# An Antibody Fv Against a Zn-Ribbon Motif Protein

One glutamate stands out on this face of the target, the Zn-ribbon motif protein: it is the only acidic residue in a site that also offers two lysines, an arginine and a few apolar patches. The binder is an antibody Fv, a heavy chain (H:) paired with a light chain (L:). Residues without a prefix belong to the target, and numbering runs sequentially along each chain.

Target sequence, possibly one domain of the protein: MAKPNKKGPTKTVDVLCAGCKTQLFKYRKGGKGALVKCFKERITKDFTNEPCICPQCKVQFARDTLVRGTPAYKMIGGKVTAK

Starting design: VH: EVQLQQSGPELVKPGASVKMSCKASGYTFTRYKIHWVKQKPGQGLEWIGYISFYNGYTKYNEKFKGKATLTSDKSSSTAYMELSSLTSEDSAVYYCARGLTMDYWGQGTLVTVSA VL: DIVMTQSPATLSVTPGDRVSLSCRASQSVNELLHWYRQKSHESPRLLIKYADELASGIPSRFSGSGSGSDFTLSINSVEPEDVGVYYCQNSNGGPYTFGSGTKLEIK

Backbone model:
Amino acid sequence: MAKPNKKGPTKTVDVLCAGCKTQLFKYRKGGKGALVKCFKERITKDFTNEPCICPQCKVQFARDTLVRGTPAYKMIGGKVTAK
Amino acid sequence: EVQLQQSGPELVKPGASVKMSCKASGYTFTRYKIHWVKQKPGQGLEWIGYISFYNGYTKYNEKFKGKATLTSDKSSSTAYMELSSLTSEDSAVYYCARGLTMDYWGQGTLVTVSA
Amino acid sequence: DIVMTQSPATLSVTPGDRVSLSCRASQSVNELLHWYRQKSHESPRLLIKYADELASGIPSRFSGSGSGSDFTLSINSVEPEDVGVYYCQNSNGGPYTFGSGTKLEIK
């Protein structure tokens, strides 16, 4: 018995601090657009110690938020890149 | 319930040092930094610096380097600030505050420097 | 250092008035701008975080707007309990500077 499959790639990207290139997360990205937010449930590995703070350069790269009730990090413009 | 409990008021002489405390309770303290803020009587708020409980990392306002020293004790969930070489300009209320948004504040510690 | 400039310095109002308080940063702080109210003889209290997000337990008559370098705190209908000094504060890197404050008074 087959389950319905969702269309579209589930791709893990590396989320990096834009300034110092330190890896912050591994993240399951659902679309191809710019990374504006990270749903916490899609973070497969978290390299941070304090939430929203780059462990190397101490820059705040995100803030806690809810997107339709789902916990997420909203990325602060210009502070992260995804590869 | 999140609470930051600060040590009591201090009356000290010029040239001395004072060490005050800020005890955190009701949350996972290693995930938040503690900020320290100065307020002279009738004046505004001045940021002194912060300490991260996770690793003891500190960042200071340049104005307070050499004046303030921030430390912490993970086992007691307590942050400390020491002020050295006190002058009348150091007479103020000193607050501790939690986290990136300073969403919780201690009640303040009054320091009075009097000859 | 990022300088935070608040205006006006003092605002005298009648209960029920709509008021707006201005905060300008000397350079962009993105949305990393927070508002606090300090009542006489009390610790500051967070009202608005990240420019426009209402803090927990704060009445909905408070709102915030702006991004980058120009920010506004609004009180839709001032109540007597809103008397105090309002500070904006930047958290976009150190130092985490406060504005000089706006004192809100009742006529």

The glutamate is E50. In the starting design, H:K33 forms a salt bridge with it and H:S52 a hydrogen bond. H:Y54 sits on N49, H:R31 on P51, H:Y57 on K58, and H:L100 on I53 and Q60. On the light side, L:N30 and L:L32 rest on I76, L:E31 and L:E53 form salt bridges with R63, and L:Y50 packs against R63 while hydrogen-bonding to Q60.

Everything below, structures and outcomes alike, is computed by a structure prediction model; no experiment has checked it. Each candidate is compared with the baseline, the best design so far.

## 1. H:Y57T + L:Y50W

The first candidate changes both chains. In CDR-H2, H:Y57 lies against K58; in CDR-L2, L:Y50 hydrogen-bonds to Q60 and covers R63. The candidate is expected to be a much weaker binder, so the starting design remains the baseline. The model finds no docked arrangement it trusts, leaving no new contacts to read. Threonine lacks tyrosine's ring and tryptophan lacks its hydroxyl, so either loss may matter; the pair cannot be separated.

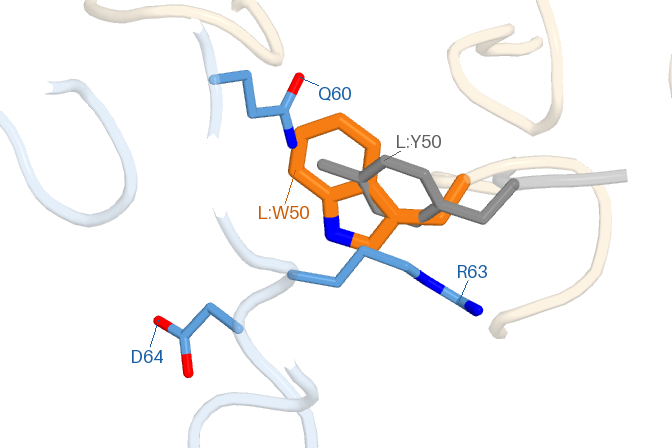
L:Y50W, with the old side chain in gray, the new one in orange and the target's Q60, R63 and D64 in blue. Throughout, dashed lines are the polar contacts of just the one model drawn; the description keeps to bonds found in a majority of the models.

## 2. H:Y32H + H:T58Y

Both replacements are in the heavy chain, in CDR-H1 and CDR-H2. H:Y32 only grazes E50, and H:T58 has no lasting contact with the target. This candidate is expected to be a stronger binder than the baseline, and both replacements are carried forward. Yet neither new side chain holds the target steadily. Changes appear elsewhere: H:Y54 reaches P51, H:N55 hydrogen-bonds to N49 and L:N30 to the backbone of G77, while H:R31 leaves P51, H:L100 leaves Q60 and L:E31 loses its salt bridge with R63. These contacts do not clearly explain the gain.

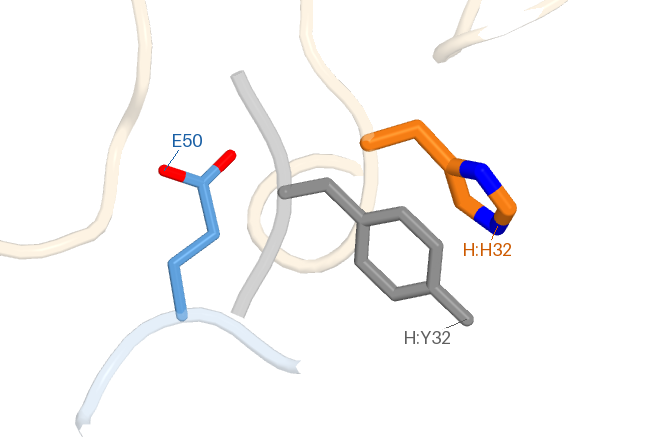
H:Y32H beside the target's E50.

## 3. L:N30F

L:N30, in CDR-L1, rests on I76 and hydrogen-bonds to the backbone of G77. Phenylalanine replaces it, alone. The prediction is again a stronger binder, and L:F30 joins the baseline. The new ring spreads over I76, G78 and K79; the L:E31 salt bridge with R63 returns, and H:Y57 now packs against E50. A large apolar ring probably suits this patch better than a small polar side chain, even at the cost of a hydrogen bond.

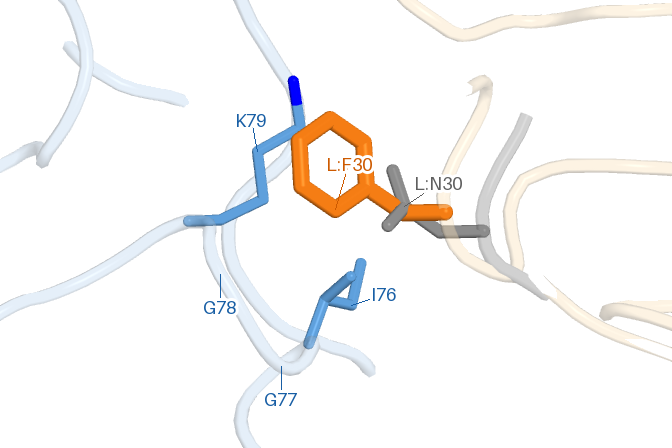
L:N30F with the target's I76, G77, G78 and K79.

## 4. H:S52G + L:Y50L

H:S52, in CDR-H2, hydrogen-bonds to E50, and L:Y50 still serves Q60 and R63. Glycine and leucine take their places. The candidate is expected to be a much weaker binder, and the baseline stands. No reliable pose emerges. Neither new side chain can form the hydrogen bond its predecessor made, a plausible reason, though the two losses come together.

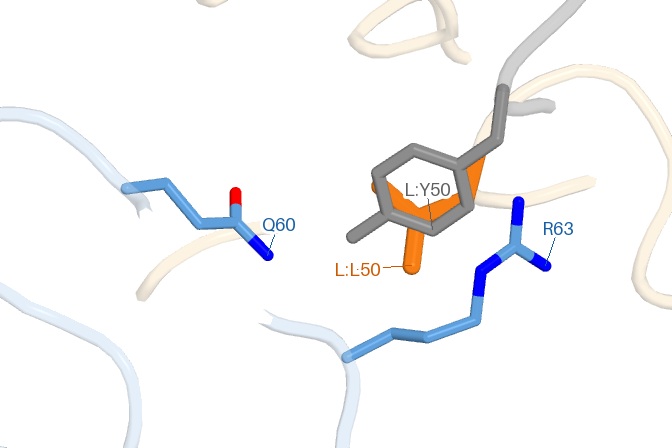
L:Y50L with the target's Q60 and R63.

## 5. H:S52H

Here the serine that hydrogen-bonds to E50 is replaced by histidine, with nothing else altered. Much weaker binding is predicted, and the baseline is kept. H:H52 packs against E50 without the hydrogen bond. Around it, H:Y54 loses E50 and P51, and H:Y57 loses its own hydrogen bond to E50. Histidine is far bulkier than serine, and probably disturbs these neighbors.

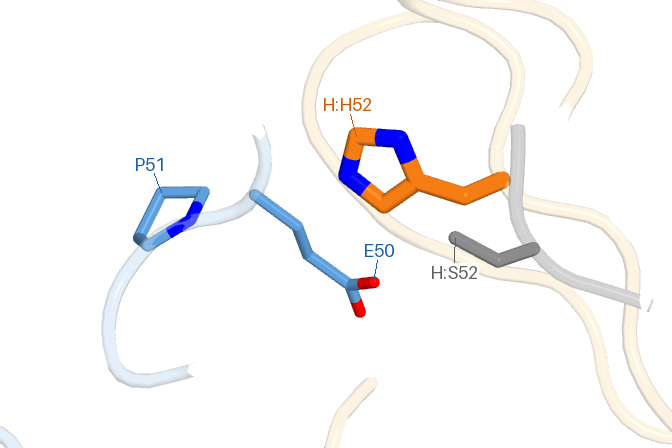
H:S52H with the target's E50 and P51.

## 6. H:L100Y + L:Y50T

H:L100, in CDR-H3, makes only slight contact with I53 and Q60 in the current baseline, whereas L:Y50 has its hydrogen bond to Q60 and its packing on R63. With tyrosine and threonine there instead, the candidate is expected to be a far weaker binder and is set aside. Its pose is too uncertain to yield contacts. Threonine keeps a hydroxyl but not the aromatic ring, which may be part of the problem; the share due to H:L100Y is unknown.

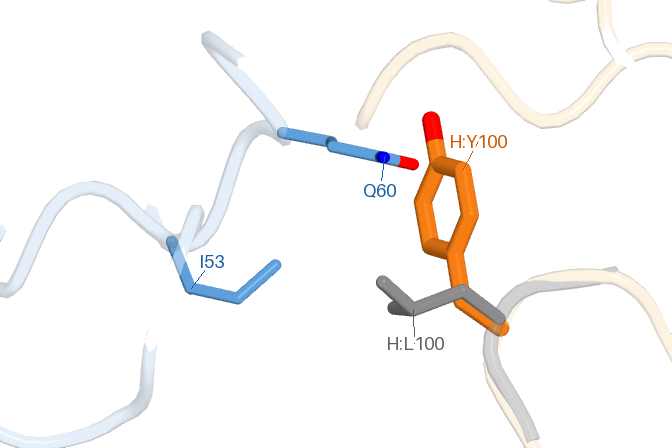
H:L100Y laid onto the earlier design's pose, with the target's I53 and Q60.

## 7. H:Y54H + H:N55D

These neighbors are in CDR-H2. H:Y54 packs against N49, E50 and P51; H:N55 merely brushes N49. The candidate is expected to be a weaker binder, though not drastically so, and the baseline does not change. H:D55 forms a salt bridge with K58, but H:H54 keeps only N49 and E50, and H:Y57 loses its contacts with E50. The smaller ring at 54 may cost more than the new charge pair returns.

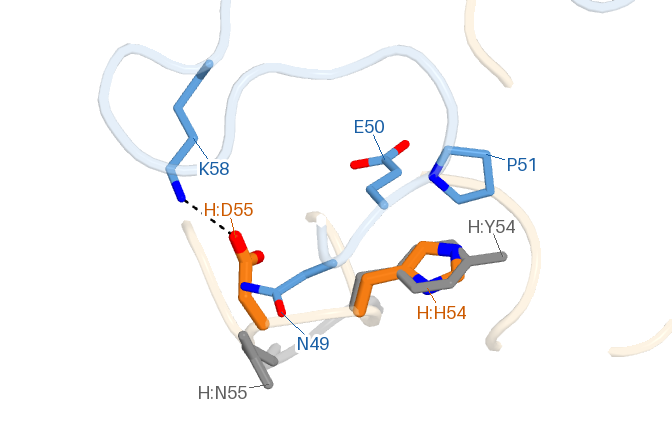
H:Y54H and H:N55D with the target's N49, E50, P51 and K58.

## 8. H:K33R + H:N55D

Aspartate at H:55 appears again, now with H:Y54 intact and a replacement in CDR-H1. H:K33 holds E50 through a salt bridge; H:N55 has its faint contact with N49. This candidate is expected to be a stronger binder than the baseline, and both replacements are adopted. H:R33 preserves the salt bridge with E50, while H:D55 packs against N49 and pairs with K58. H:L100 also settles on I53, although H:Y57 again loses E50. Opposite charges at H:55 and K58 offer a likely reason, but H:K33R may contribute too.

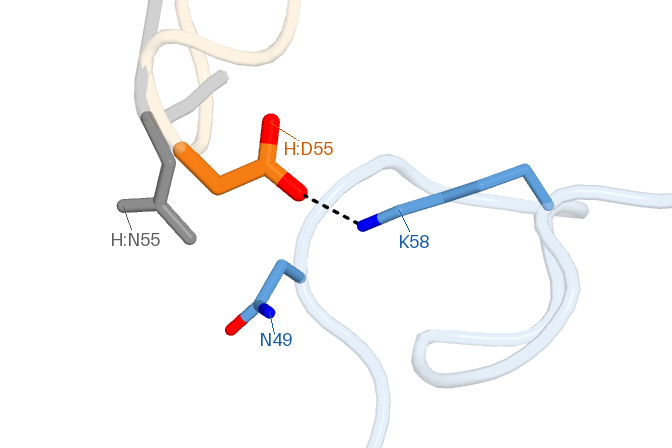
H:N55D with the target's N49 and K58.

## 9. L:E31Y + L:Y50F

L:E31, in CDR-L1, forms a salt bridge with R63 and touches I76; L:Y50 hydrogen-bonds to Q60 and packs against R63. The outcome is a much weaker predicted binder, so neither replacement is kept. L:Y31 stays on R63 and I76 and hydrogen-bonds to the backbone of K74. L:F50 still covers R63, with a hydrogen bond from its own backbone. Across the interface, H:S52 loses its hydrogen bond to E50, and H:Y54 trades E50 and P51 for a hydrogen bond to N49. The lost acid and lost hydroxyl probably both hurt, in unknown proportion.

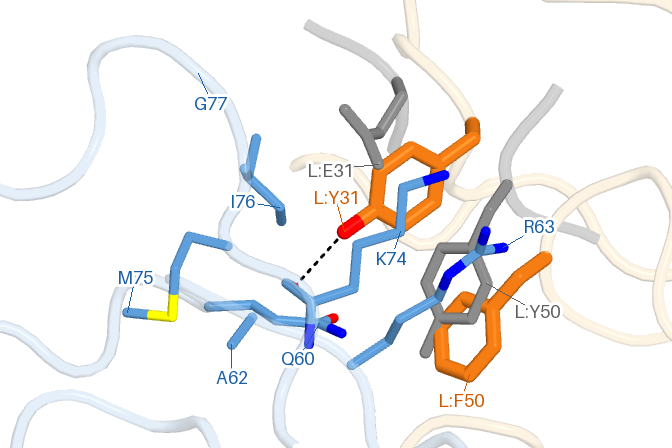
L:E31Y and L:Y50F with the target's Q60, A62, R63, K74, M75, I76 and G77.

## 10. L:S91G

L:S91, in CDR-L3, has only a marginal contact with Q60. Replacing it with glycine gives a candidate expected to bind about as well as the baseline, which is retained. The faint contact with Q60 persists. A side chain that does so little probably has little to lose.

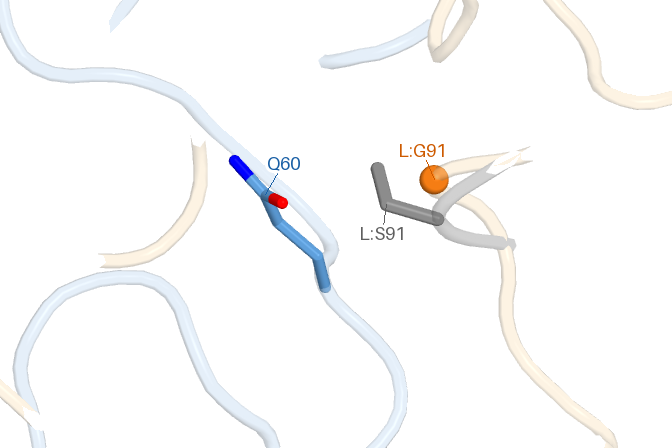
L:S91G with the target's Q60.

## 11. L:Y50P

This time L:Y50, with its hydrogen bond to Q60 and packing on R63, is replaced alone. Proline makes the candidate a much weaker binder by prediction, and the baseline holds. L:P50 still touches R63 and hydrogen-bonds to it through its own backbone, but the link to Q60 is gone, and L:F30 loses I76. Proline has neither the aromatic ring nor the hydroxyl, which likely accounts for much of the drop.

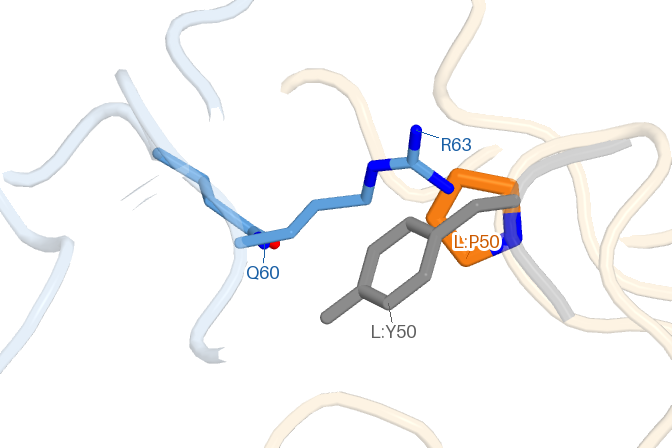
L:Y50P with the target's Q60 and R63.

## 12. L:F30W

L:F30 covers I76, G78 and K79. Tryptophan, another large aromatic, replaces it. The candidate is expected to be neither a stronger nor a weaker binder, and L:F30 stays. L:W30 keeps I76 and K79, gives up G78 and hydrogen-bonds to the backbone of G77. The two aromatics appear interchangeable here.

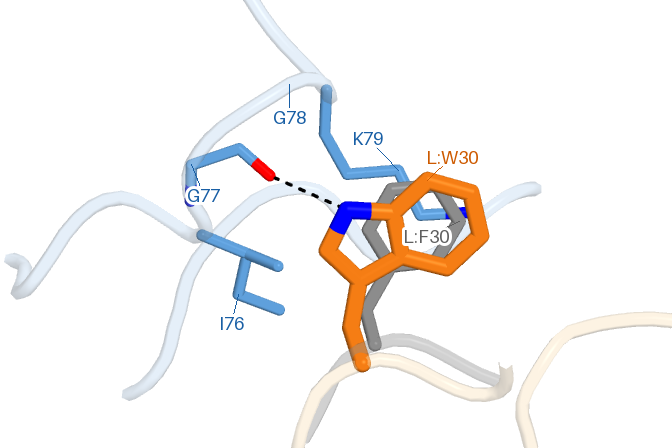
L:F30W with the target's I76, G77, G78 and K79.

## 13. H:S52N + H:L100K

H:S52 hydrogen-bonds to E50, and H:L100 packs against I53. The replacements are asparagine and lysine. A far weaker binder is expected, and the baseline survives. On paper the contacts look rich: H:K100 touches E50 and I53, forms a salt bridge with E50 and hydrogen-bonds to the backbone of P51. H:N52, however, packs against E50 without the serine's hydrogen bond. That loss may contribute, but the contacts alone do not explain so large a fall.

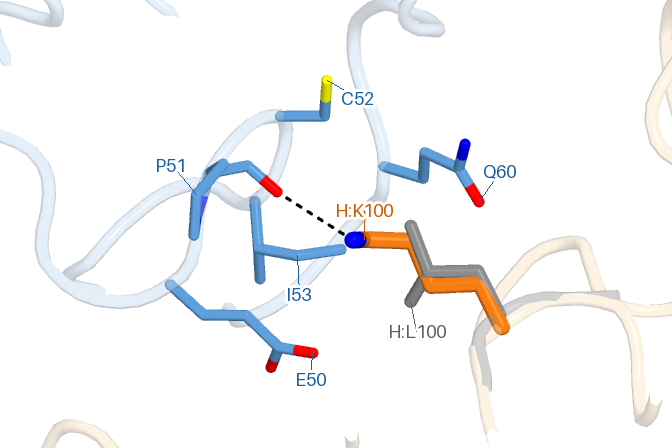
H:L100K with the target's E50, P51, C52, I53 and Q60.

## 14. H:S52E + L:F30N

Glutamate replaces the serine bonded to E50, and asparagine returns at L:30, where phenylalanine covers I76, G78 and K79. The candidate is expected to be a much weaker binder and is not adopted. H:E52 pairs with K58 but puts a second negative charge near E50, a likely source of repulsion. L:N30 keeps only I76. Contacts from H:Y54 to P51, H:D55 to N49 and L:N92 to K79 also disappear, and the two replacements' effects cannot be split.

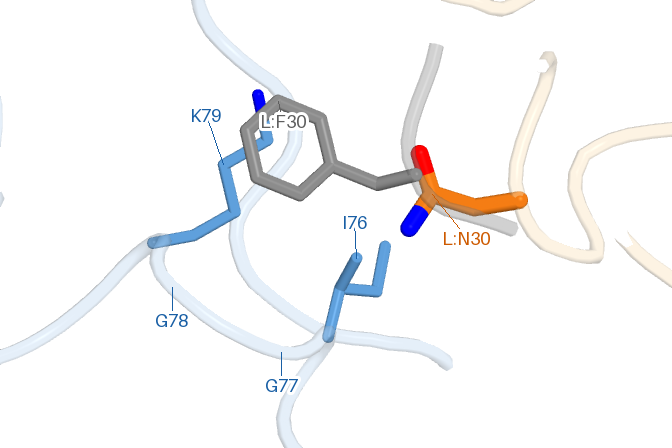
L:F30N with the target's I76, G77, G78 and K79.

## 15. H:Y54N + H:D55A

H:Y54 spans N49, E50 and P51, while H:D55 packs against N49 and forms a salt bridge with K58. Asparagine and alanine are expected to make a weaker binder, by a clear but not extreme margin, so the baseline keeps both original residues. H:N54 touches only E50, and H:A55 has no lasting contact. Losing the ring and the charge together fits the result.

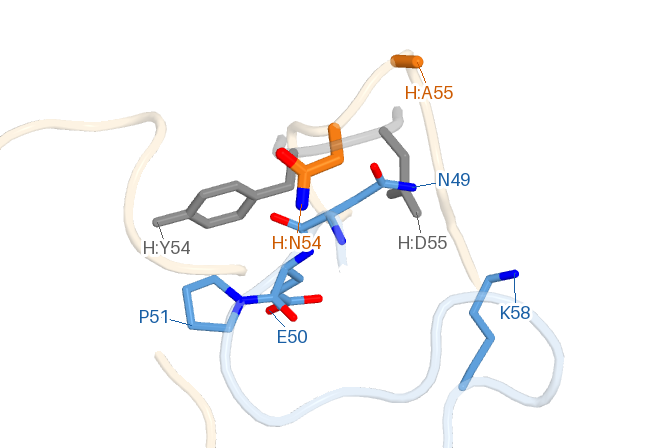
H:Y54N and H:D55A with the target's N49, E50, P51 and K58.

## 16. H:S52R + L:Y50V

H:S52 has its hydrogen bond to E50, and L:Y50 its contacts with Q60 and R63. Arginine and valine replace them. The candidate is expected to be a far weaker binder, and the baseline is unchanged. No trustworthy pose forms, so the contacts cannot say why. Arginine's charge could in principle suit E50, but it is much larger than serine, and valine lacks tyrosine's ring and hydroxyl.

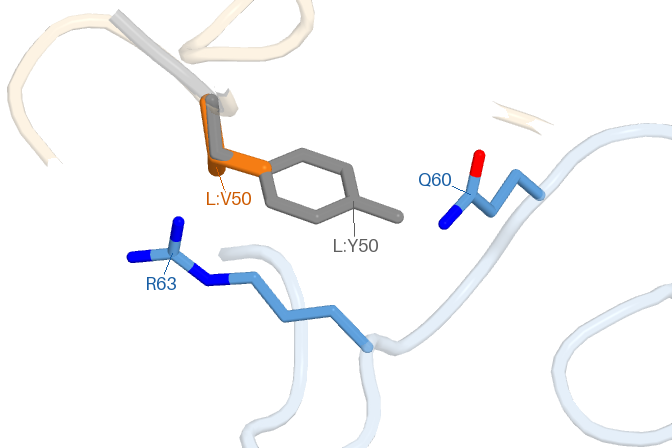
L:Y50V laid onto the earlier design's pose, with the target's Q60 and R63.

## The final design

The overall best is the candidate from section 8. It carries H:Y32H, H:T58Y, L:N30F, H:K33R and H:N55D, and is expected to be a much stronger binder than the starting design.

Final design: VH: EVQLQQSGPELVKPGASVKMSCKASGYTFTRHRIHWVKQKPGQGLEWIGYISFYDGYYKYNEKFKGKATLTSDKSSSTAYMELSSLTSEDSAVYYCARGLTMDYWGQGTLVTVSA VL: DIVMTQSPATLSVTPGDRVSLSCRASQSVFELLHWYRQKSHESPRLLIKYADELASGIPSRFSGSGSGSDFTLSINSVEPEDVGVYYCQNSNGGPYTFGSGTKLEIK

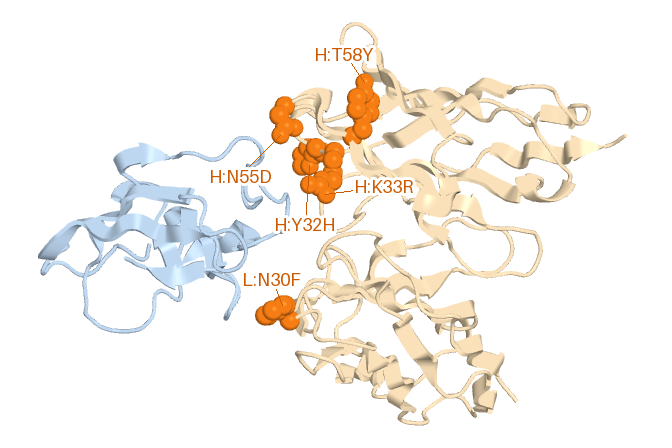
The whole final complex, with the target in pale blue, the binder in pale orange and the side chains that differ from the start as orange spheres.

## What this target wants from a binder

The predictions favor a basic residue at H:33 to meet E50; lysine and arginine both form the salt bridge. Beside it, H:52 should stay a small serine. Histidine alone is predicted to be costly there, and glycine, asparagine, glutamate and arginine all appear in much weaker candidates, though always with a second replacement. A new acid near E50 is best avoided.

At H:54, tyrosine looks preferable to histidine or asparagine, and at H:55 aspartate suits K58, but neither position is tested in isolation. Leucine at H:100 suits apolar I53, with similar doubt about its alternatives.

On the light chain, L:50 wants tyrosine, whose ring covers R63 and whose hydroxyl can serve Q60. Proline alone is predicted to be very damaging, and every other substitute sits in a much weaker pair. L:30 wants a large aromatic over I76 and K79, either phenylalanine or tryptophan. An acid at L:31 suits R63, although its replacement is only seen alongside another. L:91 tolerates glycine.

Finally, extra contacts are no guarantee: a lysine at H:100 gains several in a candidate that is still predicted to be much weaker.